Client: What is the target, and where does the binder sit?

Consultant: It is a DUF6318 domain-containing protein from Promicromonosporaceae, possibly just one domain. The site spans a helix and neighbouring strands and loops. All structures and outcomes here are computed predictions, judged at the interface, rather than measurements.

Client: The target sequence is MLAAVAMMVAAGCTSDAGTPLAGPHSSAPASASAPEPSPTPSRVVVKPTRPDAMDDDGPAGAEAAAVYFLALDPYMQATGDTAEFEAMSHDVCTFCSARIDQAKMIMEMGDVFTGGEIVVDILHTYRQDVPTGIWPIDIEVREERSTIMTPDGVLAFENDAGTNLARVEVARREGRWVVINVANAPGQ

The starting nanobody, numbered sequentially rather than by an antibody scheme, is QVQLVESGGGLVQAGGSLRLSCAASRRALSKYPMAWFRQAPGKEREFVAKISKDGTTTTYGDSVKGRFTISRDNAEYLVYLQMDSLKPEDTAVYYCAAIRPYFTGISPELVAYWGQGTQVTVSS

The predicted pose of the binder on its target:
């Protein structure tokens, strides 16, 4: 259905007796020219590296986990690779599920997320809540501008560069750090 | 993928009412702000109404304010447009639309999925 709509617009005008010479991007399928995954766009998107500090089960590990988790978000939005972010997301984390859902939507629509790199500064790490195992961590996040563009080049979303205060709650579950919640800190 | 199917169009006399329905083929409907657009012959597609994902916020085009009501039932994956006090100027093909959830605008270019449309004809 979706492909038929696109073909109606394009095919009705371009299927005259002569086939246009092949464009640089569309090779006629043949056994040796079967499509390989297209190369990524010219912009470079680097997956954050898991820091060794996350092996610590105390406050240093909690802080490292919070920073690493937030750095995964722009990578996930740009690439659609949700695996590590999902693995660190606790089921109750609504921030987490909303970001995962957006990344999946961007990929489904063929839109392009650009920018959004972050720098995180730890402001204060509170004592672990013993019954829950949760480390509350107040942070300052400085974000670059980000955009989501449609395949047609329409600006679908823009977030200005800025600095925000947030609280990240992390805990260890089954030997791994997971994020329980991310929220804006009140009284910025 | 989301497929949208409109129903409930037809012929009605001026001053009458119709209720349009839009059904989604997938449970993803609750993730989208939803809208109705319409297109009369020879005119550009016009915004009619929009409803937020949770159904709490609605917006209407000036020509239909006070006469049309958008609502949604996320449990049944349905969106409705109640059209009262219909005028011949309301004659159009009506389209259900799912809006990209990271953008709150109402521009047709930012629609994620379009329905196929249902004809509404208002006779004088």
């Amino acid at each position: 259905m979706l492909a038929a709509v696109a073909m109606m617009v394009a095919a009705g005008c371009t299927s005259d007796a002569g086939t246009p010479l092949a464009g640089p991007h569309s090779s006629a399928p043949a056994s040796a020219s079967a499509p390989e995954p297209s190369p990524t766009p010219s912009r470079v998107v680097v997956k954050p590296t898991r820091p060794d500090a996350m092996d610590d089960d105390g406050p240093a590990g909690a802080e490292a986990a919070a920073v690493y988790f937030l750095a995964l978000d722009p990578y996930m939005q740009a690439t659609g690779d949700t695996a590590e972010f999902e693995a660190m997301s606790h089921d109750v984390c609504t921030f987490c599920s909303a970001r995962i859902d957006q990344a999946k939507m961007i990929m489904e629509m063929g839109d392009v997320f650009t920018g959004g790199e972050i720098v995180v500064d730890i402001l204060h790490t509170y004592r672990q809540d013993v019954p829950t195992g949760i480390w509350p961590i107040d942070i300052e996040v400085r974000e670059e501008r980000s955009t989501i563009m449609t395949p047609d080049g329409v600006l679908a979303f823009e977030n200005d560069a800025g600095t925000n205060l947030a609280r990240v709650e992390v805990a260890r579950r089954e030997g791994r750090w997971v994020v329980i919640n991310v929220a804006n800190a009140p009284g910025q | 993928q989301v497929q949208l199917v409109e129903s409930g169009g037809g012929l009605v006399q001026a001053g009458g009412s119709l209720r349009l329905s839009c059904a989604a083929s997938r449970r993803a409907l609750s993730k989208y702000p939803m809208a109705w657009f319409r297109q009369a012959p020879g005119k550009e597609r016009e915004f009619v109404a929009k409803i937020s994902k949770d159904g709490t916020t609605t917006t209407y085009g000036d020509s239909v304010k006070g006469r049309f009501t958008i609502s949604r039932d996320n449990a049944e994956y349905l969106v409705y447009l109640q059209m009262d006090s219909l005028k011949p100027e309301d004659t159009a093909v009506y389209y259900c639309a799912a809006i990209r959830p990271y953008f709150t605008g109402i521009s047709p270019e930012l629609v994620a999925y379009w329905g196929q449309g249902t004809q509404v004809t208002v006779s004088s």

How does it engage?

Consultant: Mostly through CDR3. Its Y102 lies against the target's Q102, M105, I106, I148, A156 and F157 and hydrogen-bonds to D111, which also forms a salt bridge with the binder's R100.

Client: What about T56G in CDR2 with G105R in CDR3?

Consultant: That mutant ranks about level with the start, which remains the working design. Position 56 makes no steady contact either way. R105 reaches target D16, where glycine touched nothing, and binder T104 gains a backbone hydrogen bond to A156, without net benefit.

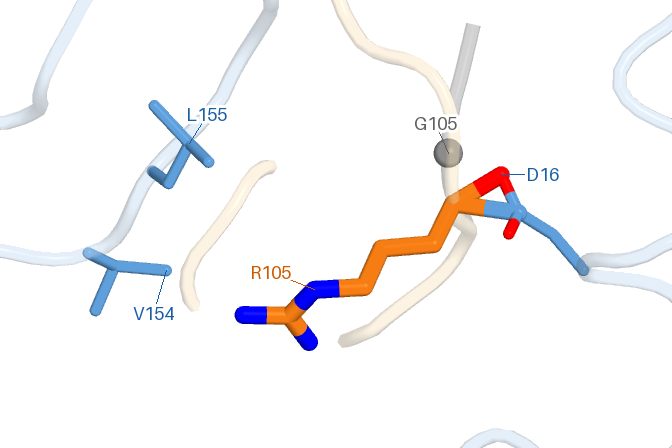
G105R near target D16, V154 and L155, with the old binder overlaid on the new pose (old side chain gray, new orange, target blue). Only one of the repeated predictions is pictured each time, with dashes for its possible hydrogen bonds; the text follows the consensus of the predictions, so the two can differ.

Client: And R100I with L110E, both in CDR3?

Consultant: They are expected to hurt badly, and are dropped. R100 bridged to D111 and touched M109 and T150, while L110 met A156; the mutant cannot be placed reliably. Losing a charge pair or putting charge against alanine could each be responsible.

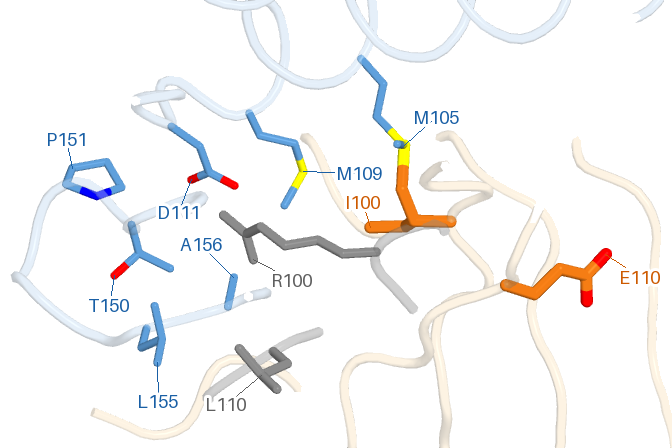
R100I and L110E with target M109, D111, T150 and A156.

Client: Y32F in CDR1 with E109K in CDR3?

Consultant: This mutant ranks higher and becomes the working design. F32 rests against target M105 as tyrosine did, minus the hydroxyl. K109 only grazes V154, which glutamate contacted, and binder Y102 loses Q102. These contacts don't explain the gain, and neither swap is isolated.

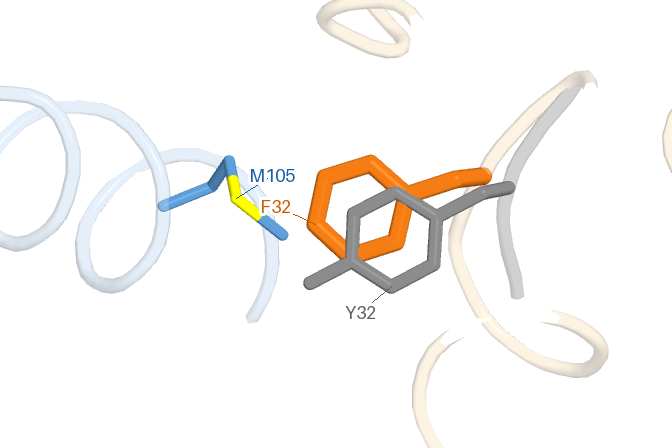
Y32F beside target M105, with the old binder overlaid on the new pose.

Client: What does T104N do in CDR3?

Consultant: It is expected to help, and is kept. Neither threonine nor asparagine contacts the target steadily here. The pose shifts, so an effect on loop shape is possible.

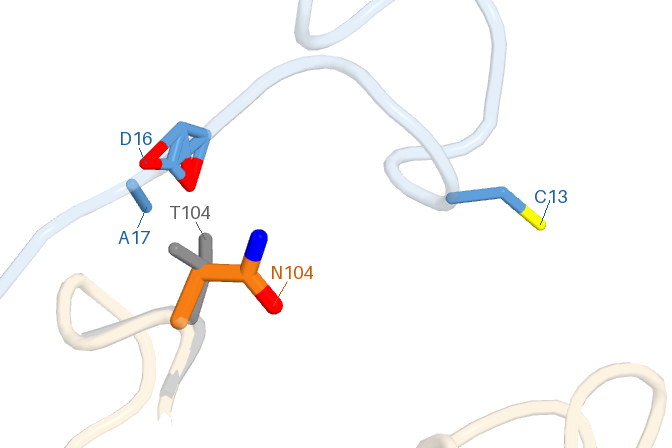
T104N near target C13, D16 and A17, with the old binder overlaid on the new pose.

Client: Y102R?

Consultant: The mutant ranks far lower and is discarded. Tyrosine nestled among target M105, I106, I148 and A156 while hydrogen-bonding to D111; with arginine, no trustworthy pose emerges. Arginine could in principle pair with D111, but probably cannot replace a ring in such greasy surroundings.

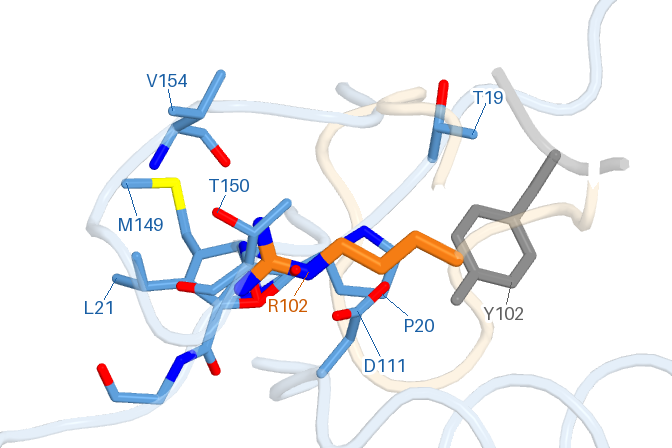
Y102R overlaid on the earlier pose, with target D111, M149, T150 and V154.

Client: F103A, next along the loop?

Consultant: That is expected to help, and joins the working design. Both residues merely brush target A156, but binder N104 now forms a backbone-to-backbone hydrogen bond with it, and Y102 regains Q102. Less bulk may let the loop settle against the strand.

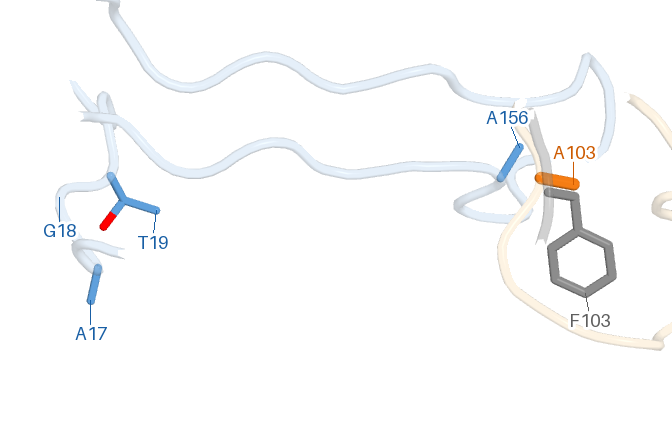
F103A with target A17, G18, T19 and A156.

Client: Y102V with K109E?

Consultant: Far lower in the ranking, so neither stays. Y102 filled the hydrophobic patch and K109 touched V154; now the binder's placement is uncertain. The start accommodated E109, so suspicion falls on valine, which is short and cannot hydrogen-bond to D111.

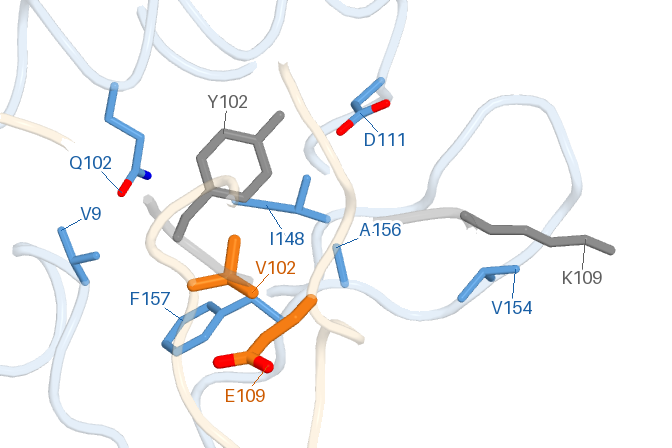
Y102V and K109E overlaid on the earlier pose, with target Q102, D111, I148 and V154.

Client: K31N in CDR1 with N104R?

Consultant: The ranking is essentially unchanged, and so is the working design. N31 gives up lysine's faint contact with target D101. R104 adds contact with F157 and keeps the A156 bond, which uses the backbone and so can survive a new side chain.

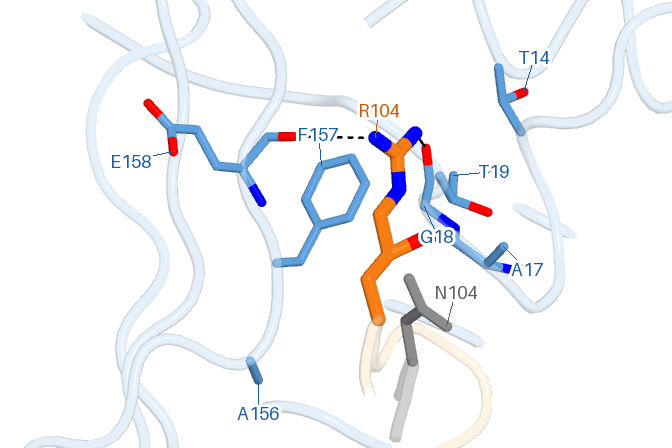
N104R with target A156, F157 and E158.

Client: How does A103I fare?

Consultant: It is expected to hurt considerably, so alanine stays. Isoleucine presses more firmly against target A156, yet binder N104 loses its backbone bond there and Y113 its hydrogen bond to E108. As with phenylalanine, bulk seems to keep the loop off the strand.

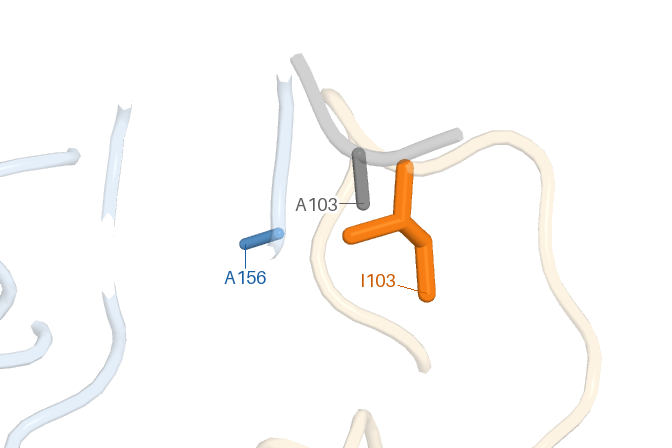
A103I beside target A156.

Client: G105R again, now with A112P in CDR3?

Consultant: This pair ranks higher and is carried forward. Where glycine had no partner, R105 lies along target L155 and forms a salt bridge with E158. P112 keeps alanine's contact with M109 and may stiffen the loop. Binder R27 gains a salt bridge to E108, F32 reaches M109 and N104 meets F157, though Y113 loses E108 and Y102 loses A156. G105R was in a neutral mutant earlier, so context or proline may matter.

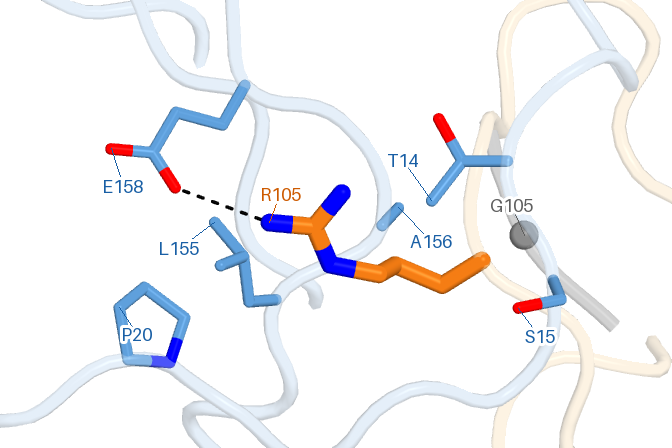
G105R with target L155, A156 and E158, with the old binder overlaid on the new pose.

Client: S107K with Y113L, both in CDR3?

Consultant: The mutant ranks much lower and is set aside. S107 had no steady partner and Y113 leaned on target M109; afterwards the pose is unreliable. Leucine may cover the methionine less well than a ring, but lysine could also be the cause.

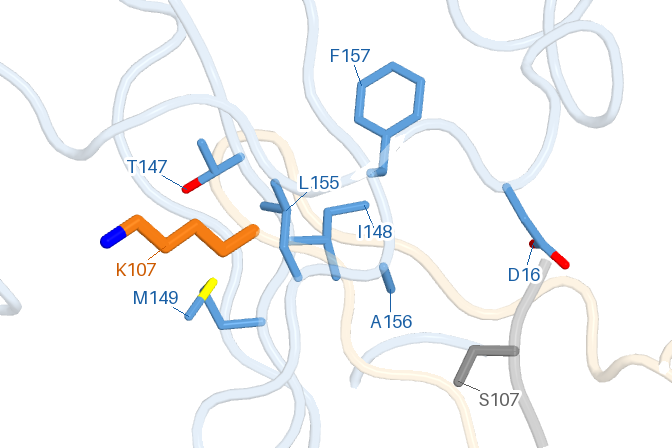
S107K overlaid on the earlier pose, with target I148, M149, L155 and A156.

Client: P101F, also in CDR3?

Consultant: A large drop in rank, so proline stays. It sat against target M105, whereas phenylalanine yields no dependable pose. The bigger ring may crowd the helix, or the loop may need proline's rigidity.

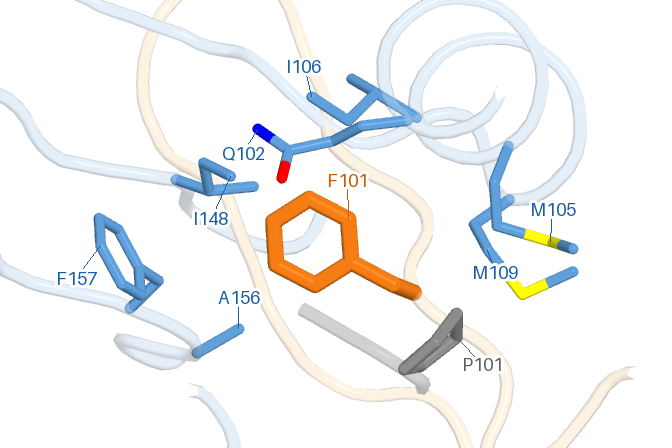
P101F overlaid on the earlier pose, with target M105, I106 and M109.

Client: R100K with Y102T?

Consultant: Together they are expected to hurt severely, and are not kept. Both original residues bonded to target D111, and the mutant has no convincing placement. Lysine keeps the charge but lacks arginine's forked hydrogen-bonding group, while threonine probably leaves the hydrophobic patch unfilled.

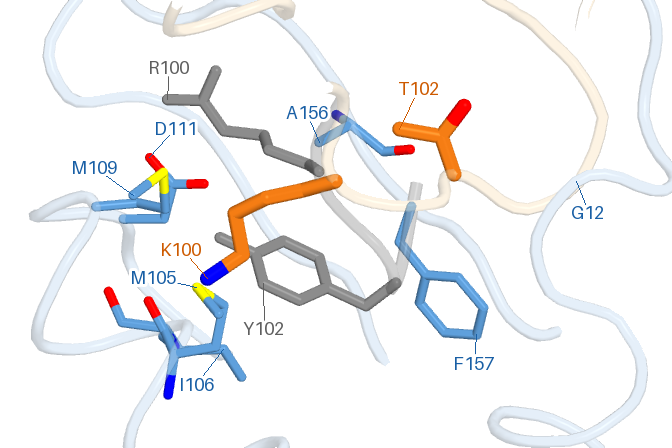
R100K and Y102T overlaid on the earlier pose, with target M105, I106, M109 and D111.

Client: F32Y with R100N?

Consultant: This ranks far below the working design, which stands. F32 touched target M105 and M109, and R100 paired with D111; the new pose is too uncertain to read. The start tolerated Y32, so the short, uncharged asparagine is the likelier problem.

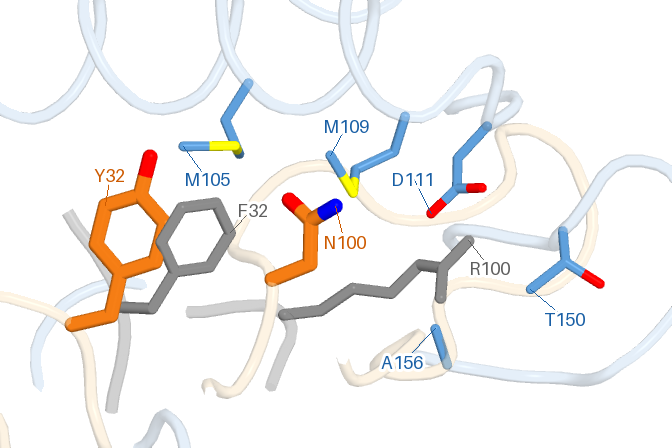
F32Y and R100N overlaid on the earlier pose, with target M105, M109 and D111.

Client: S107E with P112A?

Consultant: That ranks lower and is not adopted. E107 skims target V154, where serine had no steady contact, and A112 still meets M109. In the shifted pose, binder F32 loses M109 and N104 loses a hydrogen bond to E158's backbone, although Y113 regains E108. Proline may hold the loop in place, but glutamate could share the blame.

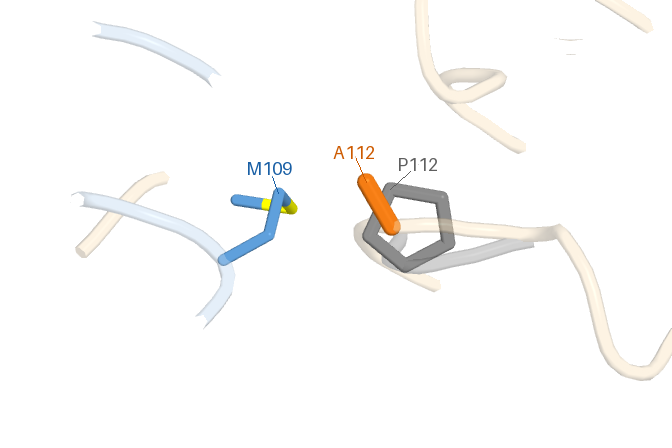
P112A beside target M109.

Client: Which design is best overall?

Consultant: The one carrying Y32F, F103A, T104N, G105R, E109K and A112P. It ranks far higher than the start, with a confidently predicted interface.

Its sequence is QVQLVESGGGLVQAGGSLRLSCAASRRALSKFPMAWFRQAPGKEREFVAKISKDGTTTTYGDSVKGRFTISRDNAEYLVYLQMDSLKPEDTAVYYCAAIRPYANRISPKLVPYWGQGTQVTVSS

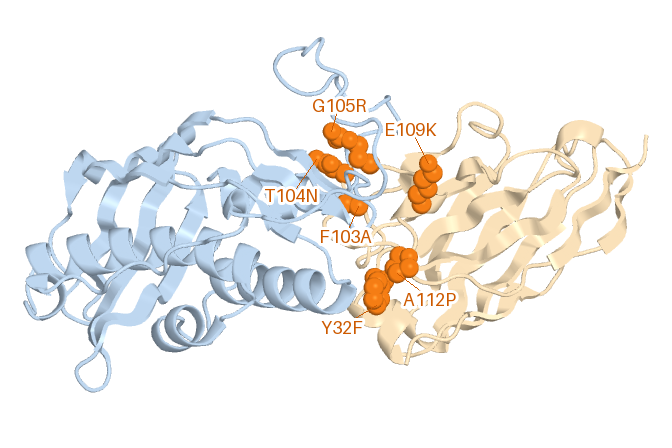
The final complex, with the target pale blue, the binder pale orange and changed side chains as orange spheres.

Client: So what does this target want?

Consultant: The predictions favor tyrosine at binder position 102, covering target M105, I106 and I148 and hydrogen-bonding to D111, with R100 sharing that aspartate. Around the helix's M105 and M109, they favor the rings of F32, P101, P112 and Y113. Along the strand, they favor a small residue at 103, N104 bonding through its backbone to A156, and a hydrophobic L110. At the edges, R27 and R105 complement the target's E108 and E158.

They disfavor bulk at binder positions 101 and 103, and every mutant replacing R100 or Y102 ranks far lower, although R100 is never swapped alone. Extra contact in itself does not ensure better predicted binding.